The target is a PfkB family carbohydrate kinase from Cobetia, possibly a single domain of it. Its site combines a β-strand at the start of the chain, a largely nonpolar helix and nearby loops. The binder is a 75-residue minibinder.

Target sequence: GVLWASPGAAMLRARPPRMQVVSTVCAGDTLLAAMLHGVLCQPDASPEDRKRILRHATALSAEAVTHPGPGNPLATTLKTLQQHTSIETLASADVETAGEPRQ

Starting binder: HHRSRRARFLMRFLKEAIEELKKNGSKPIPITIIVEFESDDGRRYRREFEIDLKRDKDKILRFLARLLAQLAKNQ

Predicted structure:
Amino acid sequence: GVLWASPGAAMLRARPPRMQVVSTVCAGDTLLAAMLHGVLCQPDASPEDRKRILRHATALSAEAVTHPGPGNPLATTLKTLQQHTSIETLASADVETAGEPRQ
Amino acid sequence: HHRSRRARFLMRFLKEAIEELKKNGSKPIPITIIVEFESDDGRRYRREFEIDLKRDKDKILRFLARLLAQLAKNQ
Repeated sequence: GVLWASPGAAMLRARPPRMQVVSTVCAGDTLLAAMLHGVLCQPDASPEDRKRILRHATALSAEAVTHPGPGNPLATTLKTLQQHTSIETLASADVETAGEPRQ
Repeated sequence: HHRSRRARFLMRFLKEAIEELKKNGSKPIPITIIVEFESDDGRRYRREFEIDLKRDKDKILRFLARLLAQLAKNQ
């Protein structure tokens, strides 16, 4: 899954459906680009907007592992992946606040 | 036969992000993302991104431009 932590906001976890993995090369880059797009285009995102941003980015990344290079998903495939991606708001007790990465 | 339609969504997506960063990238906006992928063969991948839109503006622009160029090359 994907964890998104931000100062002053609840931690979110997205879990995409299981995919047939062809290549993981582009998945991280695709996820990061989609998250940057969402944050840049919606700087005042509500909690529901943040869930939508994360769901969309996670679905794009999950689709990206099914092919060897960068590419566009079909719109229907992306919609289906978003529908099957679960979003969970995490309490701090289940996961240490991961906002303590070593820099 | 060409499949150029497949690249257009991501290219537009990246161009929009680049434009927004140029307009608004002077604000410090911290973002921390932890990615854990689990493939169907049981392998786990963990990546951690700690970025700030003001601090890392040039790095983000280079990243987005590189990915955009990769998509354009694959057309």

All structures and binding effects are model predictions, and experiments might show otherwise. Each variant mutates the working design, the best binder so far, and is compared with it.

## Variant 1

Binder Phe13, which lies against target Ala34, His37 and His56, changes to aspartate. This is predicted to impair binding. The binder docks differently and Asp13 finds no lasting partner, suggesting that the starting arrangement relies on the ring.

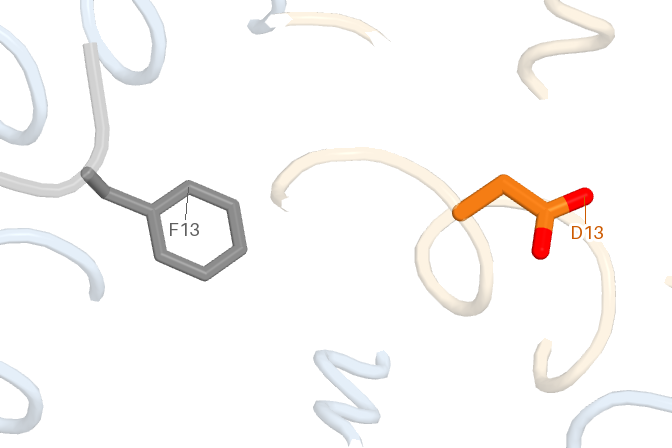
Phenylalanine 13 to aspartate, with the old binder overlaid on the new pose; old side chains are gray, new ones orange, and target residues, where near enough to draw, blue. Only one of the repeated predictions is pictured each time, with dashes for its possible hydrogen bonds; the text counts only contacts that most of the models share.

## Variant 2

The mutations are arginine 6 to tyrosine and phenylalanine 49 to glutamine. Arg6 makes a backbone hydrogen bond with target Asn72, and Phe49 meets target Leu32. The modelled interface deteriorates. Tyr6 reaches target Leu60, Pro73 and Leu78, while binder Leu10 leaves Asn72. Gln49 still meets Leu32, but an amide probably suits that nonpolar neighbor less well.

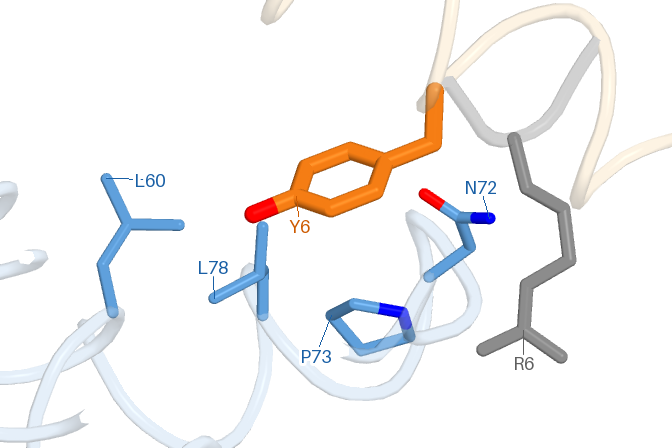
Arginine 6 to tyrosine near target Leu60, Asn72, Pro73 and Leu78, with the old binder overlaid on the new pose.

## Variant 3

Leucine 14 to glutamine accompanies isoleucine 34 to leucine. Leu14 grazes target Ala33, while Ile34 pairs backbones with target Leu3. The combination is expected to hurt severely, and no reliable docking emerges. Lost helix packing or leucine's weaker strand preference could be responsible.

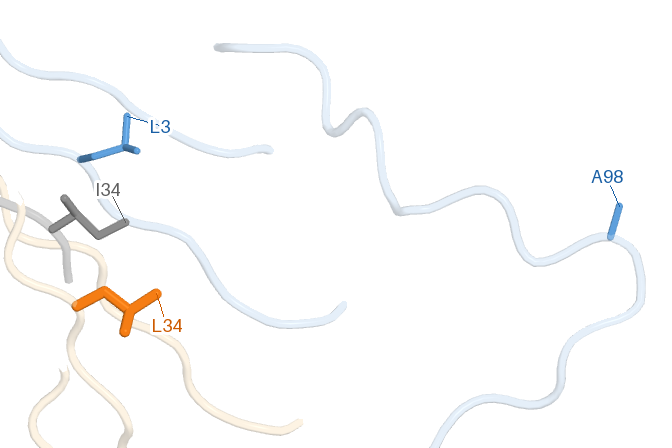
Isoleucine 34 to leucine, with target Leu3 and Ala98.

## Variant 4

This variant pairs arginine 8 to serine with glutamate 20 to aspartate. Arg8 brushes target Asn72, and Glu20 rests on target Leu40 and Cys41. Predicted binding is impaired. Ser8 has no stable contact, the shorter Asp20 hardly reaches its partners, and binder Leu10 loses Asn72, so reduced reach may explain the result.

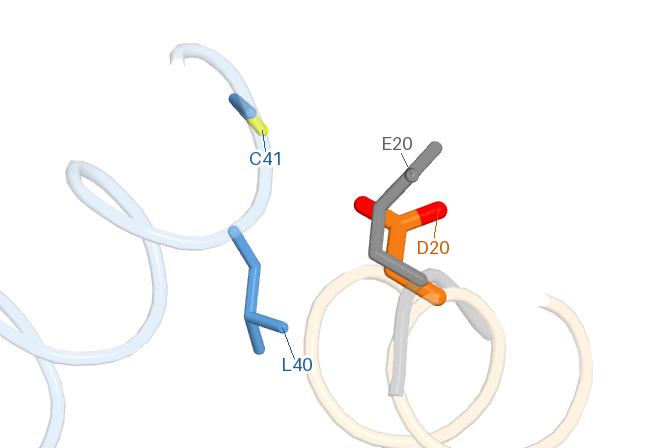
Glutamate 20 to aspartate beside target Leu40 and Cys41.

## Variant 5

Isoleucine 31 to methionine comes with arginine 47 to glutamate. Ile31 touches target Val39, whereas Arg47 has no consistent partner. The pair is predicted to stabilize the complex and enters the working design. Met31 keeps Val39, and Glu47 skims target Gly28. Binder Ile29 also reaches Val39, and binder Pro30 gains a backbone hydrogen bond to target Ser6. Better seating of this strand end may outweigh contacts lost elsewhere, though neither mutation is isolated.

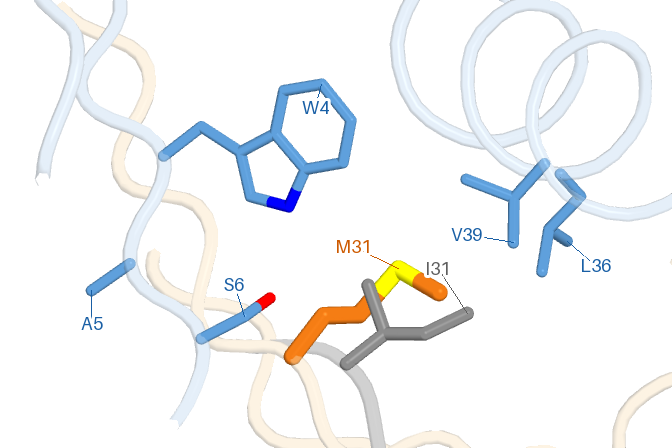
Isoleucine 31 to methionine near target Trp4, Ser6, Leu36 and Val39.

## Variant 6

The changes are tyrosine 45 to tryptophan and leucine 67 to histidine. Tyr45 covers target Thr24, Ala27 and Gly28, hydrogen bonding to the Gly28 backbone; Leu67 lightly touches target Asp29 and Ala33. Together they are expected to hurt. Trp45 retains the packing without the hydrogen bond, and His67 meets Asp29. The missing hydroxyl or the more polar histidine could account for the cost.

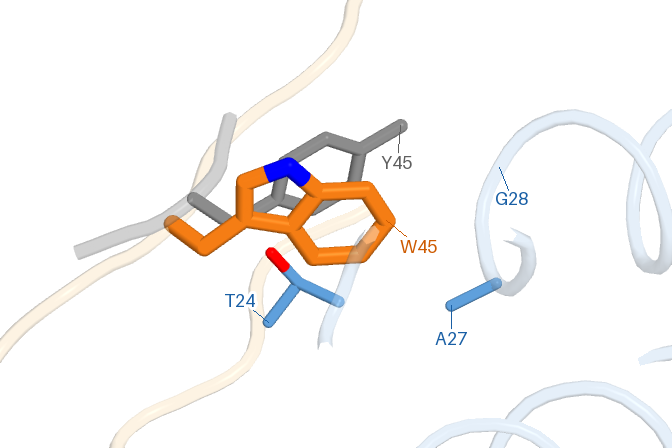
Tyrosine 45 to tryptophan against target Thr24, Ala27 and Gly28.

## Variant 7

Phenylalanine 9 to serine and alanine 17 to glutamate alter residues touching target Asn72 and His37, respectively. The variant is predicted to destabilize the complex. Glu17 spreads across target Ala33, Leu36, His37 and Leu40, while Ser9 only grazes Asn72 and binder Arg6 loses it. A charge among mostly nonpolar residues may cost more than the added contact returns.

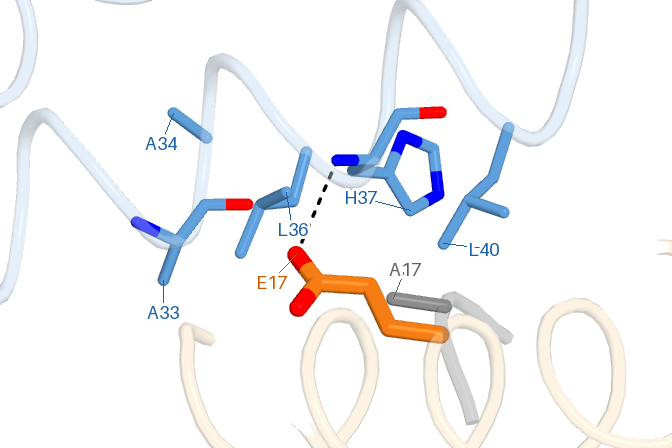
Alanine 17 to glutamate among target Ala33, Leu36, His37 and Leu40.

## Variant 8

Isoleucine 33 to leucine joins glutamate 36 to tyrosine. Ile33 contacts target Met35, and Glu36 pairs backbones with target Gly1. The modelled interface improves, and both mutations are kept. Leu33 adds target Trp4, while Tyr36 preserves the backbone bond and lies against target Gly1, Val2 and Gly99. Together they plausibly reinforce the strand pairing with side-chain packing.

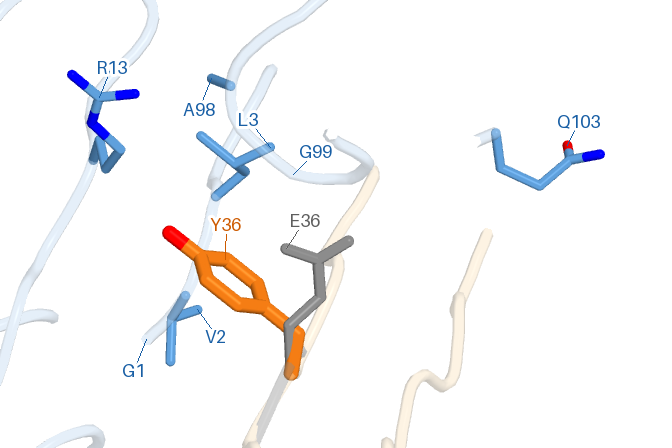
Glutamate 36 to tyrosine near target Gly1, Val2, Leu3 and Gly99.

## Variant 9

Arginine 6 to lysine is combined with phenylalanine 9 to histidine. Arg6 now leans on target Asn72, which Phe9 just brushes. Predicted binding is essentially unchanged, so the working design stands. Lys6 makes a backbone hydrogen bond to Asn72 and His9 has no persistent contact, suggesting these side chains contribute little in this arrangement.

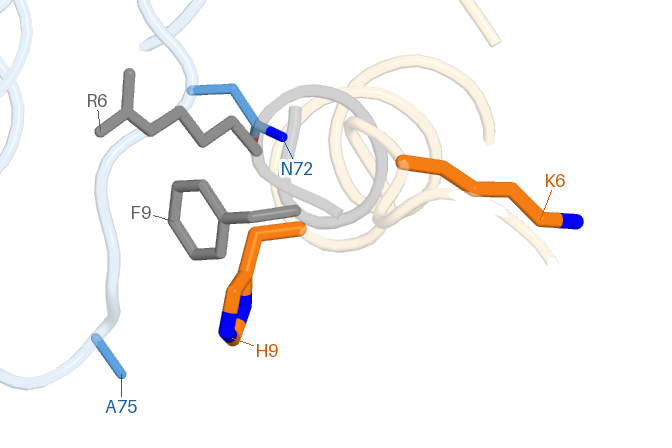
Arginine 6 to lysine and phenylalanine 9 to histidine near target Asn72 and Ala75, with the old binder overlaid on the new pose.

## Variant 10

Arginine 6 to asparagine and valine 35 to tryptophan replace residues contacting target Asn72 and Leu31, respectively. The expected effect is neutral, and neither is retained. Both contacts persist, and Trp35 adds target Thr24 and Ala27, but binder Phe37 and Tyr45 lose Ala27. The large ring seems to take over surface already covered.

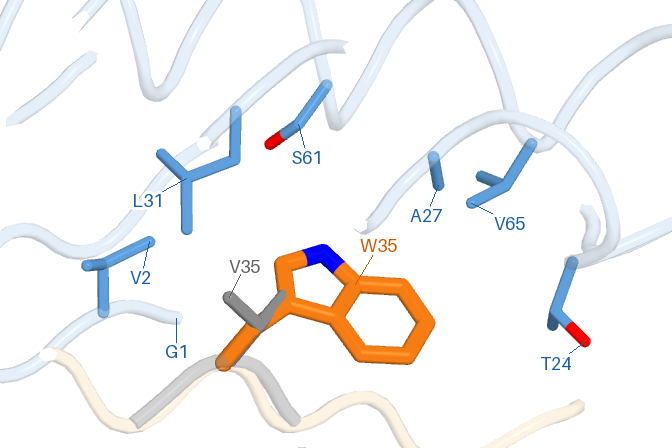
Valine 35 to tryptophan near target Thr24, Ala27 and Leu31.

## Variant 11

Alanine 17 to leucine is paired with phenylalanine 49 to alanine. Ala17 faces target His37, and Phe49 covers target Gly28 and Leu32. The modelled interface deteriorates sharply. Leu17 adds target Ala33 and Leu36, but Ala49 loses steady contact and binder Glu16 no longer hydrogen bonds to His37. A gap left by the ring and crowding at position 17 may both contribute.

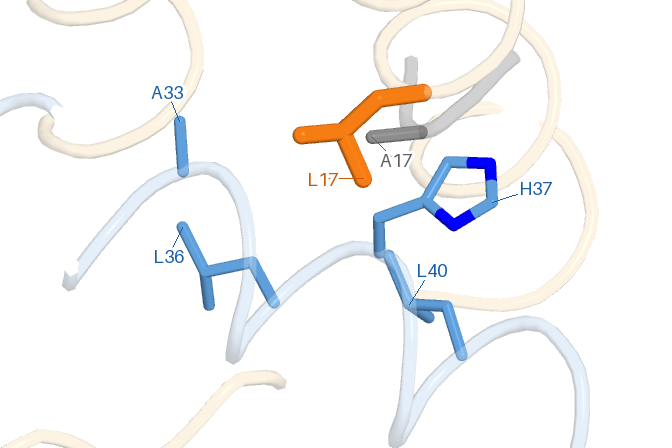
Alanine 17 to leucine among target Ala33, Leu36, His37 and Leu40.

## Variant 12

The mutations are arginine 44 to glutamate and phenylalanine 63 to arginine. Arg44 skims target Pro101, while Phe63 spans target Asp29, Leu32, Ala33 and Leu36. They are predicted to impair binding. Glu44 has no regular partner; Arg63 forms a salt bridge with Asp29 but gives up Ala33 and Leu36. The charge pair apparently cannot replace broad nonpolar packing.

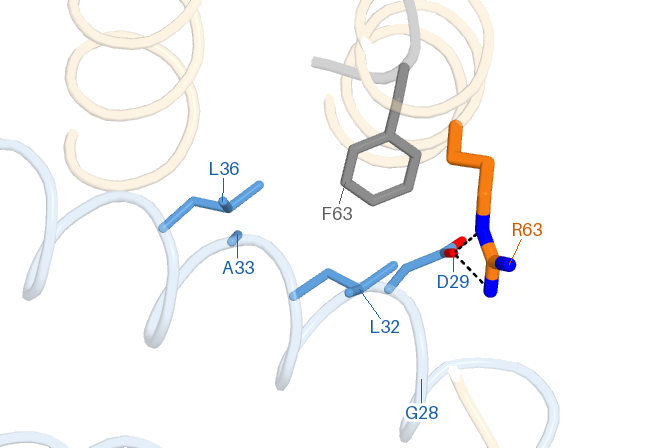
Phenylalanine 63 to arginine beside target Asp29, Leu32, Ala33 and Leu36.

## Variant 13

Serine 4 to threonine changes a loop residue with no sustained target contact. The modelled interface is about the same, and the mutation is not adopted. Thr4 likewise stays free, so its extra methyl group probably has nothing to engage.

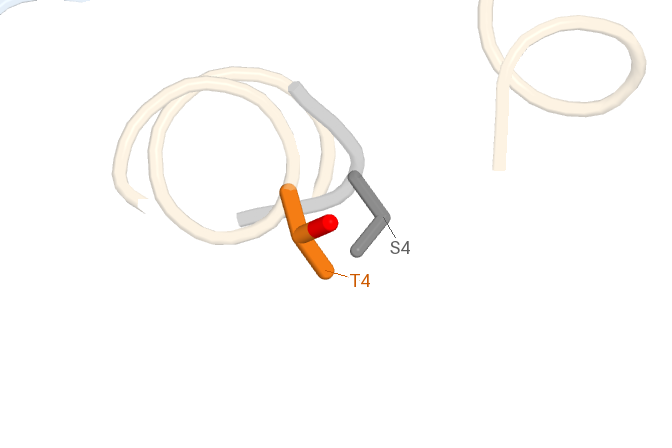
Serine 4 to threonine, with no target residue near enough to draw.

## Variant 14

Methionine 31 to valine accompanies phenylalanine 63 to histidine. Met31 touches target Val39, and Phe63 covers the target helix around Leu32 and Leu36. The pair is predicted to destabilize the complex greatly. The binder cannot be placed with confidence, so contacts offer no explanation, although a polar residue at position 63 is again a suspect.

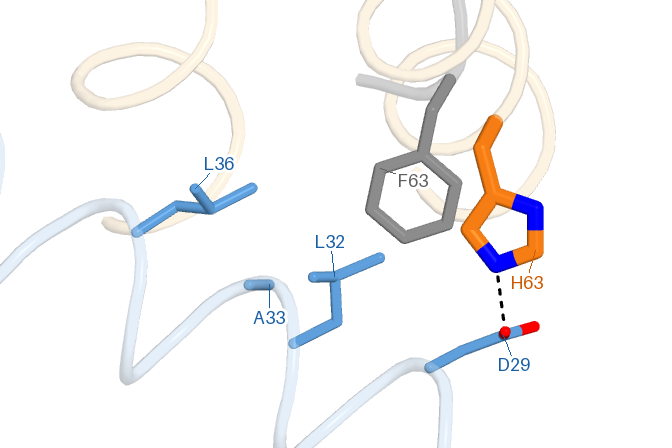
Phenylalanine 63 to histidine, with target Asp29, Leu32, Ala33 and Leu36.

## Variant 15

Phenylalanine 13 to aspartate is made in the current working design, where the ring contacts target Ala34, His37 and His56. It is predicted to improve binding and is carried forward. Asp13 rests against His37. In this design binder Phe9 covers target Ala33, Ala34, His37 and Leu60, while binder Arg5 and Arg8 form salt bridges with target Asp29 and Glu63, respectively. Removing the ring may make room for this loop. The same mutation was unfavorable in variant 1, so its effect appears to depend on the intervening strand mutations, for reasons the contacts leave unclear.

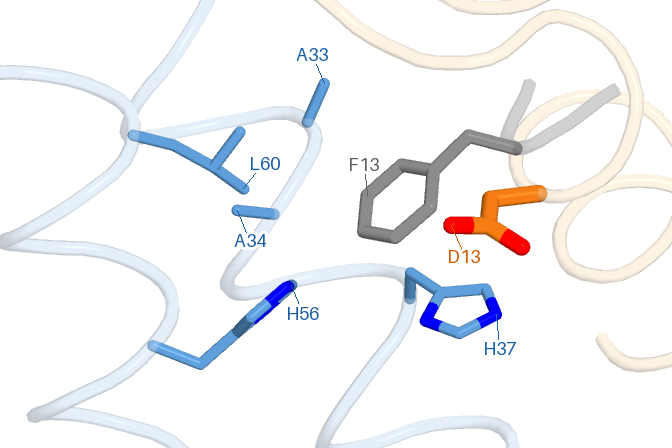
Phenylalanine 13 to aspartate near target Ala34, His37 and His56.

## Variant 16

Serine 4 to threonine comes with arginine 5 to leucine. Ser4 grazes target Asp29, with which Arg5 forms a salt bridge. The changes are expected to hurt substantially, and no dependable bound arrangement results. Since threonine alone was neutral in an earlier background, the lost charge pair is the likelier cause.

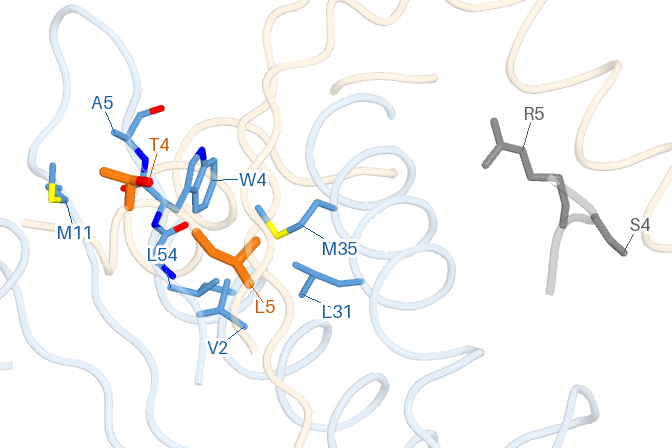
Serine 4 to threonine and arginine 5 to leucine, overlaid on the earlier design's pose, with target residues including Val2, Trp4, Leu31 and Met35.

## What the predictions favor

The best design is variant 15, predicted to bind far better than the start. It carries the new residues Asp13, Met31, Leu33, Tyr36 and Glu47.

Final binder: HHRSRRARFLMRDLKEAIEELKKNGSKPIPMTLIVYFESDDGRRYREEFEIDLKRDKDKILRFLARLLAQLAKNQ

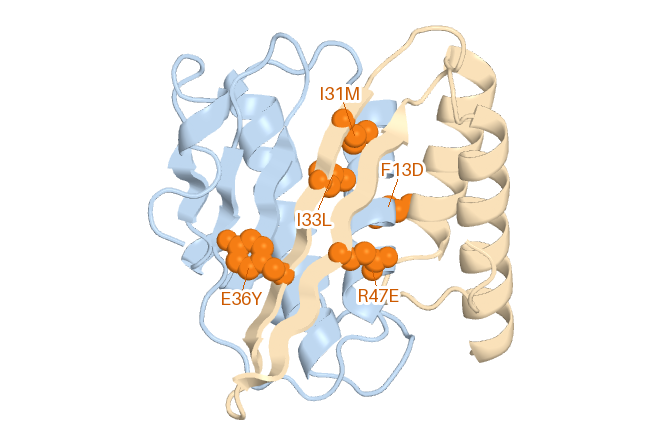
The final complex, with the target pale blue, the binder pale orange and side chains that differ from the start as orange spheres.

The predictions favor a binder strand whose positions 32, 34 and 36 pair backbones with target Ala5, Leu3 and Gly1, supported by nonpolar or aromatic side chains at 31, 33 and 36. Over the target helix, they favor binder Phe49 and Phe63, a hydrogen-bonding Tyr45, a small residue at 17 and glutamate's reach at 20, although most of this evidence comes from paired mutations. In the final arrangement, binder Arg5 and Arg8 complement target Asp29 and Glu63, and binder Phe9 supplies aromatic packing.

The predictions argue against polar or small replacements at binder positions 49 and 63, bulk or charge at 17, and removing the charge at 5. Aspartate at 13 is favored only with the strand mutations in place.